# Mutating a nanobody against a Brachyspira DUF4325 protein

The target is a DUF4325 domain-containing protein from Brachyspira, possibly just one domain of it: MKLVKKYIVLYKDFSPSPFGRYRTDSDVSGEVFREDCLIPSLNKYDKITINLDKLDGIGPSFWDEAFAGLIIHKNYTLDEINKKIQFECSDDKFLIKYIKSFMEKASNLVKK

The starting nanobody, numbered sequentially along its chain, is: EVQLVESGGGLVQAGGSLRLSCVASGIDVGLEYLAWYRQPPGNERDWVATIGLKRTSYADSVKGRFTVSRDNAKNTLYLQMNSLEPEDTATYYCWDDFNSIWGQGTLVTVSS

Backbone model:
Amino acid sequence: MKLVKKYIVLYKDFSPSPFGRYRTDSDVSGEVFREDCLIPSLNKYDKITINLDKLDGIGPSFWDEAFAGLIIHKNYTLDEINKKIQFECSDDKFLIKYIKSFMEKASNLVKK
Amino acid sequence: EVQLVESGGGLVQAGGSLRLSCVASGIDVGLEYLAWYRQPPGNERDWVATIGLKRTSYADSVKGRFTVSRDNAKNTLYLQMNSLEPEDTATYYCWDDFNSIWGQGTLVTVSS
């Protein structure tokens, strides 16, 4: 029986300073978050809220690999992600749009 | 080929200042997401500062003391370190997010 909701505070539950794209870059890279945290949660819960507060200095490769990597490497569609993942960020109003731009780009690539 | 070469490390007294340089080739420093990390002896590599296209970010432990900047004409990233403390002792690394490339590192030792 699949659980209904999960709440992830990226700063606290994963890392205060995620960085890098691949496991070989760091233990807190985008690949590590996608494979070891995000996908298990997507399999277990109907909806996931990810709080992005307090994150600063995170490079585009982390966001791209963690979230656009769902589309590129794990066969998610943008519509599935939008239904299952909700982002929260109170201290950077542009971060969510920034993350979503990577996923939109990935979605356009796989459709073609 | 992309290369990052750090320099400017050395021995400095607590309360002193030091400027690190990271000379890049194969990329345009003005268009990249670049960062400084440090690895204290016997510890993991910690994020220090990031410079992107429109903003800079600093770890809490260095805010107000360290300043990241770049000189596009010299294709060089800088880290100005002021009010140094013994806890700032580490090997400092430059990171290019797009290419997942580290520099070789430059050792900073802060003595009391």
């Amino acid at each position: 029986m699949k659980l209904v909701k999960k709440y992830i505070v990226l700063y606290k539950d994963f890392s205060p300073s995620p960085f890098g794209r691949y496991r070989t870059d760091s233990d807190v890279s985008g690949e590590v978050f996608r494979e070891d945290c995000l996908i298990p949660s997507l399999n277990k819960y109907d909806k996931i809220t990810i709080n992005l507060d307090k994150l600063d200095g995170i490079g585009p490769s982390f966001w791209d690999e963690a979230f656009a990597g769902l589309i590129i490497h794990k066969n998610y569609t943008l519509d599935e992600i939008n239904k299952k993942i909700q982002f929260e960020c109170s201290d950077d109003k542009f971060l969510i749009k920034y993350i979503k731009s990577f996923m939109e780009k990935a979605s356009n690539l796989v459709k073609k | 080929e992309v290369q990052l070469v750090e320099s400017g490390g050395g021995l400095v007294q607590a309360g002193g200042s030091l400027r690190l340089s990271c000379v890049a080739s194969g990329i345009d420093v003005g268009l990249e997401y670049l960062a400084w990390y440090r690895q204290p002896p016997g510890n993991e590599r910690d994020w220090v500062a990031t410079i992107g296209l429109k903003r800079t970010s600093y770890a809490d432990s260095v805010k107000g003391r360290f300043t990241v900047s770049r000189d596009n004409a010299k294709n060089t990233l800088y880290l100005q370190m002021n009010s140094l403390e013994p806890e700032d002792t580490a090997t400092y690394y430059c990171w290019d997010d797009f290419n997942s490339i580290w520099g070789q590192g430059t050792l900073v030792t802060v003595s009391s």

Every structure and every effect on binding described here comes from computation rather than experiment.

## Y33D

In the starting design, our first baseline, CDR1 residue Y33 rests against the target's G59 and P60. How does Y33D look for binding? Poor: predicted binding deteriorates. The mutant cannot be placed reliably on the target, so the baseline stands. A small, charged aspartate probably cannot replace a ring lying on glycine and proline.

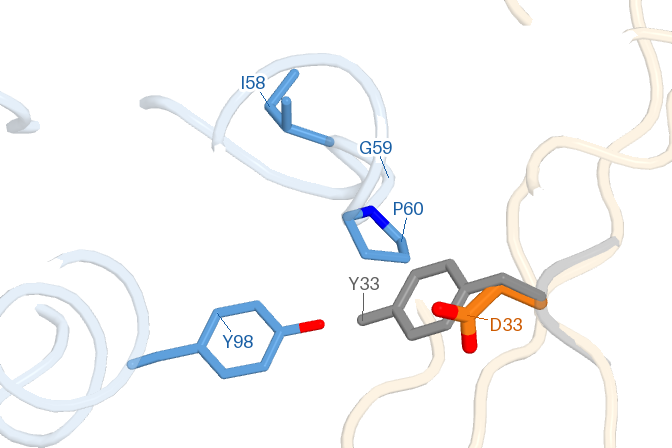
Y33D laid onto the baseline pose near target I58, G59, P60 and Y98, with the old side chain gray, the new one orange and target residues blue. These views use one predicted model apiece and draw its polar contacts as dashes; the text counts only contacts that most of the models share.

## S100V

S100, in CDR3, only brushes the target's R21 and D25. Should S100V go into an affinity-maturation round? No; it is predicted to undermine binding, and the modelled pose is uncertain. Valine may be a poor neighbour for charged residues because it cannot hydrogen-bond through its side chain.

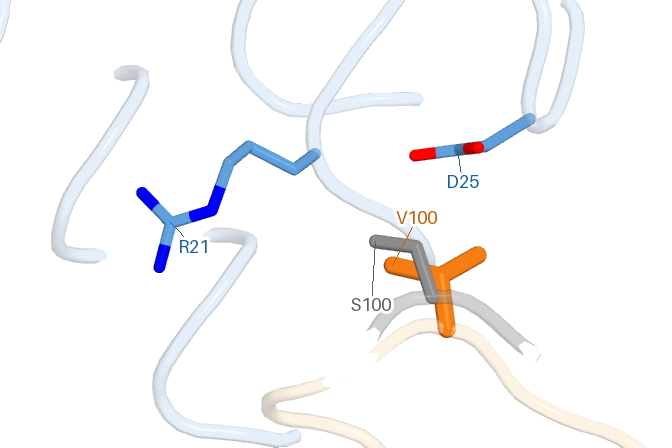
S100V beside target R21 and D25.

## D97E and S100D

CDR3 residue D97 sits against the target's G59, P60 and S61, hydrogen-bonding to the side chain and backbone of S61, while S100 grazes R21 and D25. Might the D97E/S100D mutant be expected to bind more poorly? Yes, much more poorly, and no dependable pose emerges. Glutamate may overshoot S61, and D100 may repel the target's D25, but this pair cannot separate the two effects.

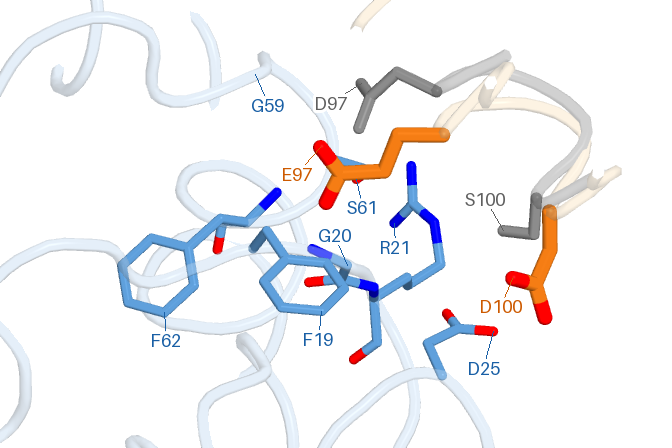
D97E and S100D laid onto the baseline pose, with target F19, G20, R21, D25, G59, S61 and F62.

## F98K

F98, also in CDR3, makes no lasting contact with the target. How does F98K look? Promising: predicted binding improves, and this mutant becomes the baseline.

The lysine itself only skims the target's S61. However, the binder's D97 gains a hydrogen bond from its backbone to S61, and its W95 now lies against target F19. The benefit may be indirect, with lysine helping the loop settle.

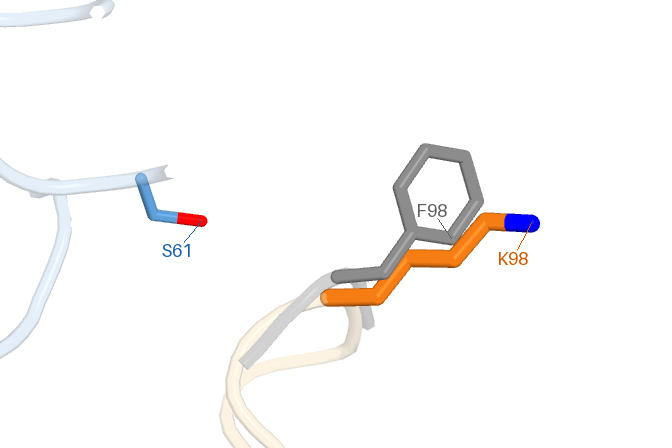
F98K beside target S61.

## Y33Q

The binder's Y33 still covers the target's G59 and P60. Does Y33Q belong in a maturation round? No; it is predicted to weaken binding greatly, and the mutant finds no convincing pose. Glutamine is neutral, so the earlier trouble with aspartate probably goes beyond charge: both lack the ring's flat surface.

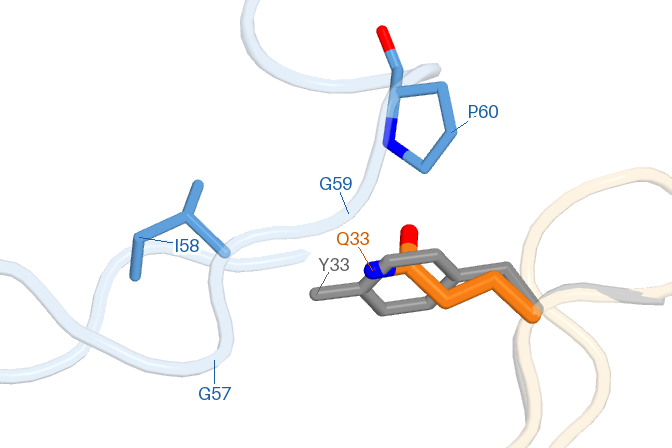
Y33Q laid onto the baseline pose, with target G57, I58, G59 and P60.

## Y33F and R55K

Y33 lies on the target's G59 and P60, and R55 in CDR2 forms a salt bridge with its D92. Would you expect Y33F with R55K to bind more poorly? It should in fact bind better, by prediction, and both mutations join the baseline.

F33 keeps the ring contacts and adds target I58, while K55 pairs with target D56. The tyrosine hydroxyl appears dispensable, and a positive charge remains near the target's aspartates. Neither mutation is tested alone, so neither can claim the gain.

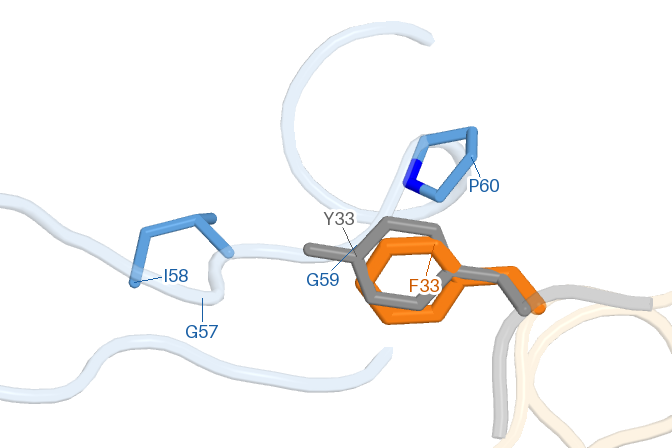
Y33F with target G57, I58, G59 and P60.

## Y58W and D97Q

CDR2 residue Y58 has only a glancing contact with the target's D56, whereas D97 meets G59 and hydrogen-bonds to S61. How do Y58W and D97Q look together? Very poor: predicted binding falls steeply, and the pose is unreliable. Glutamine is longer than aspartate and uncharged, which could disrupt the bonds to S61, though the bulkier tryptophan may also contribute.

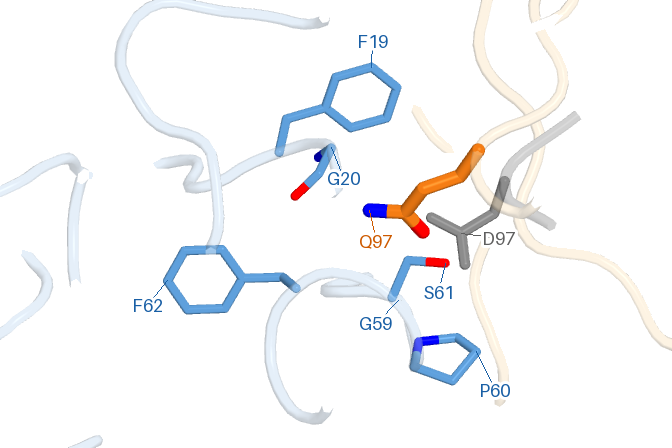
D97Q with target F19, G20, G59, P60, S61 and F62.

## D97N

D97N keeps nearly the shape of the aspartate that touches target G59 and bonds to S61, but removes its charge. Should it go forward for maturation? No; computed binding suffers badly, with no trustworthy pose.

This single mutation suggests that the carboxylate itself matters. Target S61 lies near the start of a helix, where exposed backbone NH groups often welcome a negative hydrogen-bond acceptor.

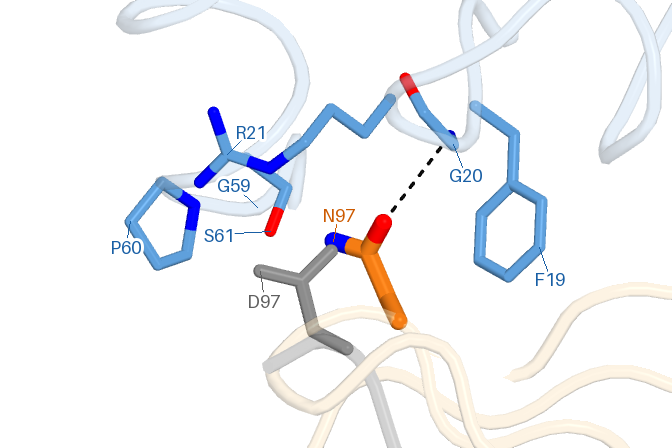
D97N with target F19, G20, R21, G59, P60 and S61.

## F33Q and S100R

In the current baseline, F33 covers the target's I58, G59 and P60, and S100 hydrogen-bonds to its D25. Might F33Q with S100R be expected to bind less well? Yes, far less well, and its placement is uncertain. Glutamine at 33 has already fared badly alone, so we learn little about whether arginine could suit D25.

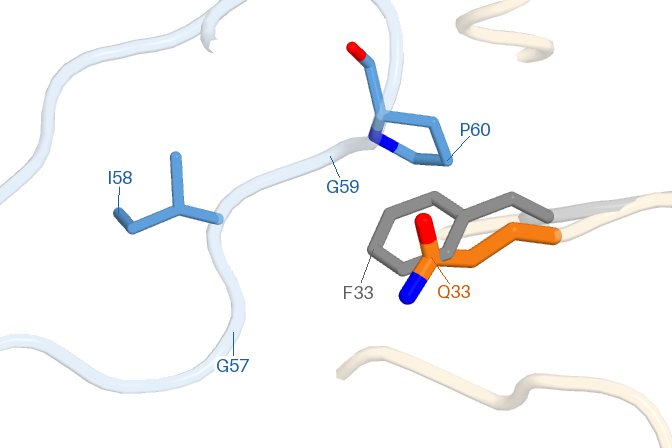
F33Q laid onto the baseline pose, with target G57, I58, G59 and P60.

## K98D

K98D reverses the charge of a binder residue that just grazes the target's S61. What is the outlook for binding? Very poor: the prediction drops sharply, so K98 stays.

D98 holds no steady contact. Its neighbour D97 gains contact with target P60 but loses the backbone hydrogen bond to S61 that arrived with lysine. Position 98 plausibly tunes how D97 sits, and adjacent negative charges may unsettle the loop.

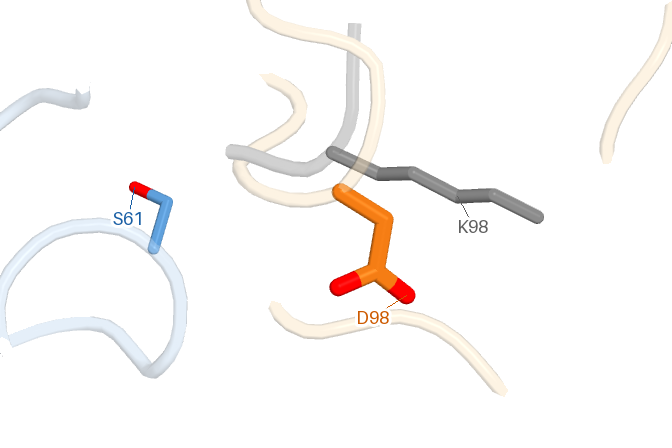
K98D beside target S61.

## K55A and D97E

K55 forms a salt bridge with the target's D56, and D97 meets G59 and bonds to S61. Is K55A with D97E a candidate for maturation? No; the pair is predicted to damage binding severely, and no clear pose is found. Alanine cannot make the salt bridge, and glutamate may be too long for S61. Either could be responsible, though both mutants carrying D97E fare very poorly.

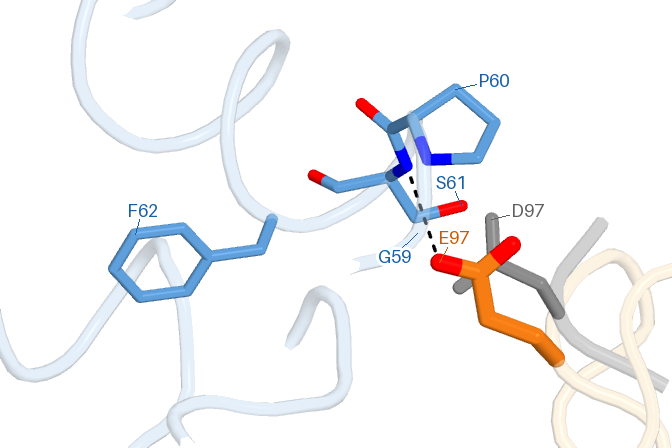
D97E with target G59, P60, S61 and F62.

## S100N

The binder's S100 hydrogen-bonds to D25, in a target helix. Should we expect S100N to bind more poorly? No; it is predicted to bind better, and it becomes the baseline.

N100 keeps the hydrogen bond and also nestles against D25. Elsewhere, binder S57 closes up against target D56, and D97 against P60. Asparagine probably fills the space better than serine while still offering the hydrogen-bond donor that valine lacks.

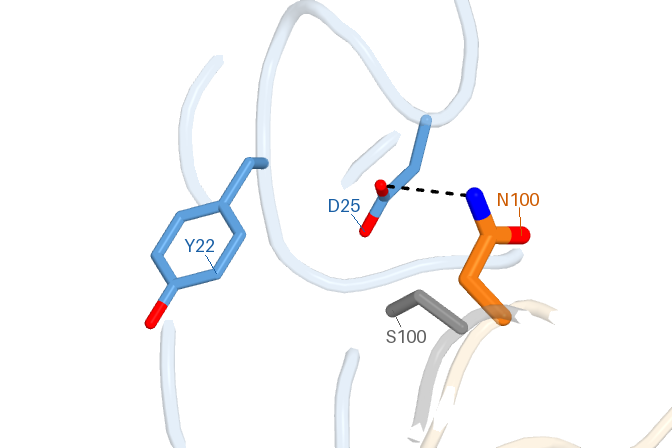
S100N with target Y22 and D25.

## F33W

F33W enlarges the binder ring that lies over the target's I58, G59 and P60. How does it look for binding? Poor: modelled binding declines, and phenylalanine stays.

Tryptophan keeps those contacts and reaches target G57 as well, so the contacts do not explain the decline. The larger ring may simply fit less comfortably.

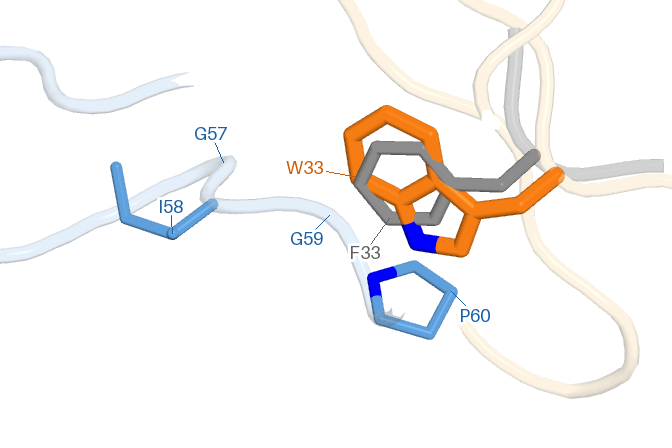
F33W with target G57, I58, G59 and P60.

## T50F

T50, in CDR2, touches the target's G57 and hydrogen-bonds to its backbone. Should T50F enter a maturation round? No; predicted binding is much weaker.

F50 still touches G57 but has no hydroxyl for the hydrogen bond, and the binder's F33 loses contact with target I58. The added bulk probably crowds a close approach to the target's loop.

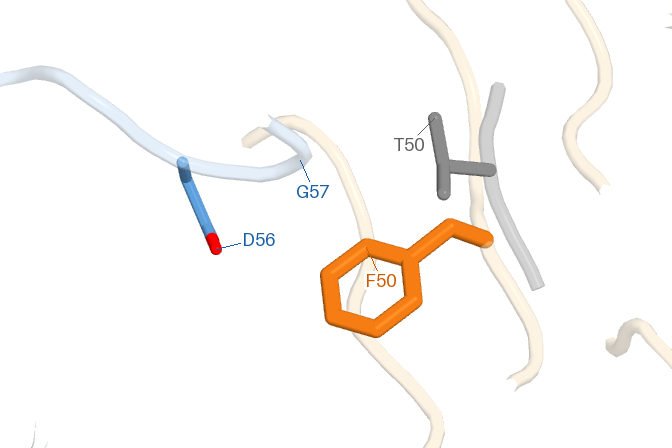
T50F with target D56 and G57.

## F33W and N100S

F33 covers the target's I58, G59 and P60, while N100 leans on D25 and bonds to it. Might F33W with a return to serine, N100S, bind more poorly? Yes, poorer binding is expected, and the baseline holds.

W33 again reaches target G57, and S100 keeps only the hydrogen bond to D25. Binder W95 gains contact with D25, but T50 lets go of G57 and S57 no longer presses against D56. The result agrees with the separate tests of these positions.

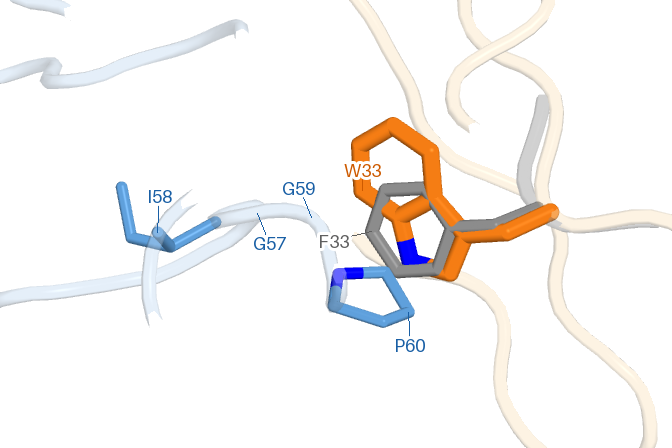
F33W with target G57, I58, G59 and P60.

## S57R

CDR2 residue S57 sits against the target's D56 and hydrogen-bonds to it. How does S57R look for binding? Very poor: computed binding deteriorates greatly.

R57 touches D56 and forms salt bridges with the target's D56 and D92. Yet the binder's K55 loses its own bridge to D56, and T50 no longer rests against G57. Arginine seems to compete with an existing partner and disturb its neighbours, so new salt bridges need not be a net gain.

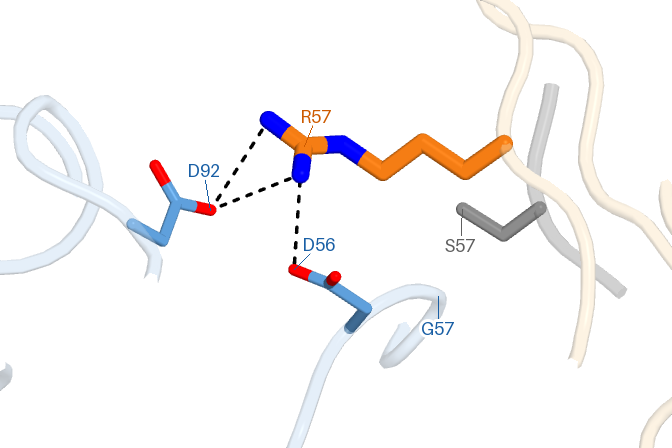
S57R with target D56, G57 and D92.

## The resulting design

The best design is the S100N mutant, which carries Y33F, R55K, F98K and S100N. It is predicted to bind far better than the start, with a confidently modelled interface. Its sequence is: EVQLVESGGGLVQAGGSLRLSCVASGIDVGLEFLAWYRQPPGNERDWVATIGLKKTSYADSVKGRFTVSRDNAKNTLYLQMNSLEPEDTATYYCWDDKNNIWGQGTLVTVSS

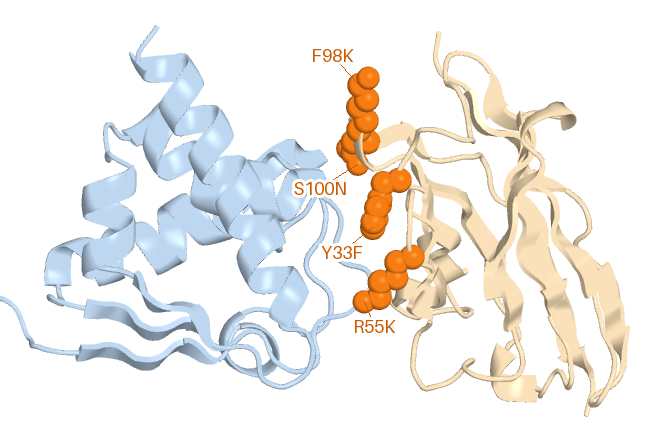
The final complex, with the target pale blue, the binder pale orange and the changed side chains as orange spheres.

## What this target wants

The predictions favor a binder that fits closely along the target's stretch from D56 to S61. Aspartate at binder position 97 looks essential for bonding to S61, since even asparagine fares very poorly. Position 33 wants a single aromatic ring over I58, G59 and P60. Small hydroxyl side chains suit positions 50 and 57, where they bond to the G57 backbone and to D56, and K55 pairs with both D56 and D92 in the final model.

In CDR3, the models prefer asparagine at 100, facing the target's D25, and lysine at 98, apparently in support of D97. The binder's Y37, W95 and W102 gather around target F19, and W47 covers D56 and G57, though no mutation tests these residues.

The predictions argue against replacing D97, placing aspartate, glutamine or tryptophan at 33, adding bulk at 50 or 57, and putting aspartate at 98 or valine at 100.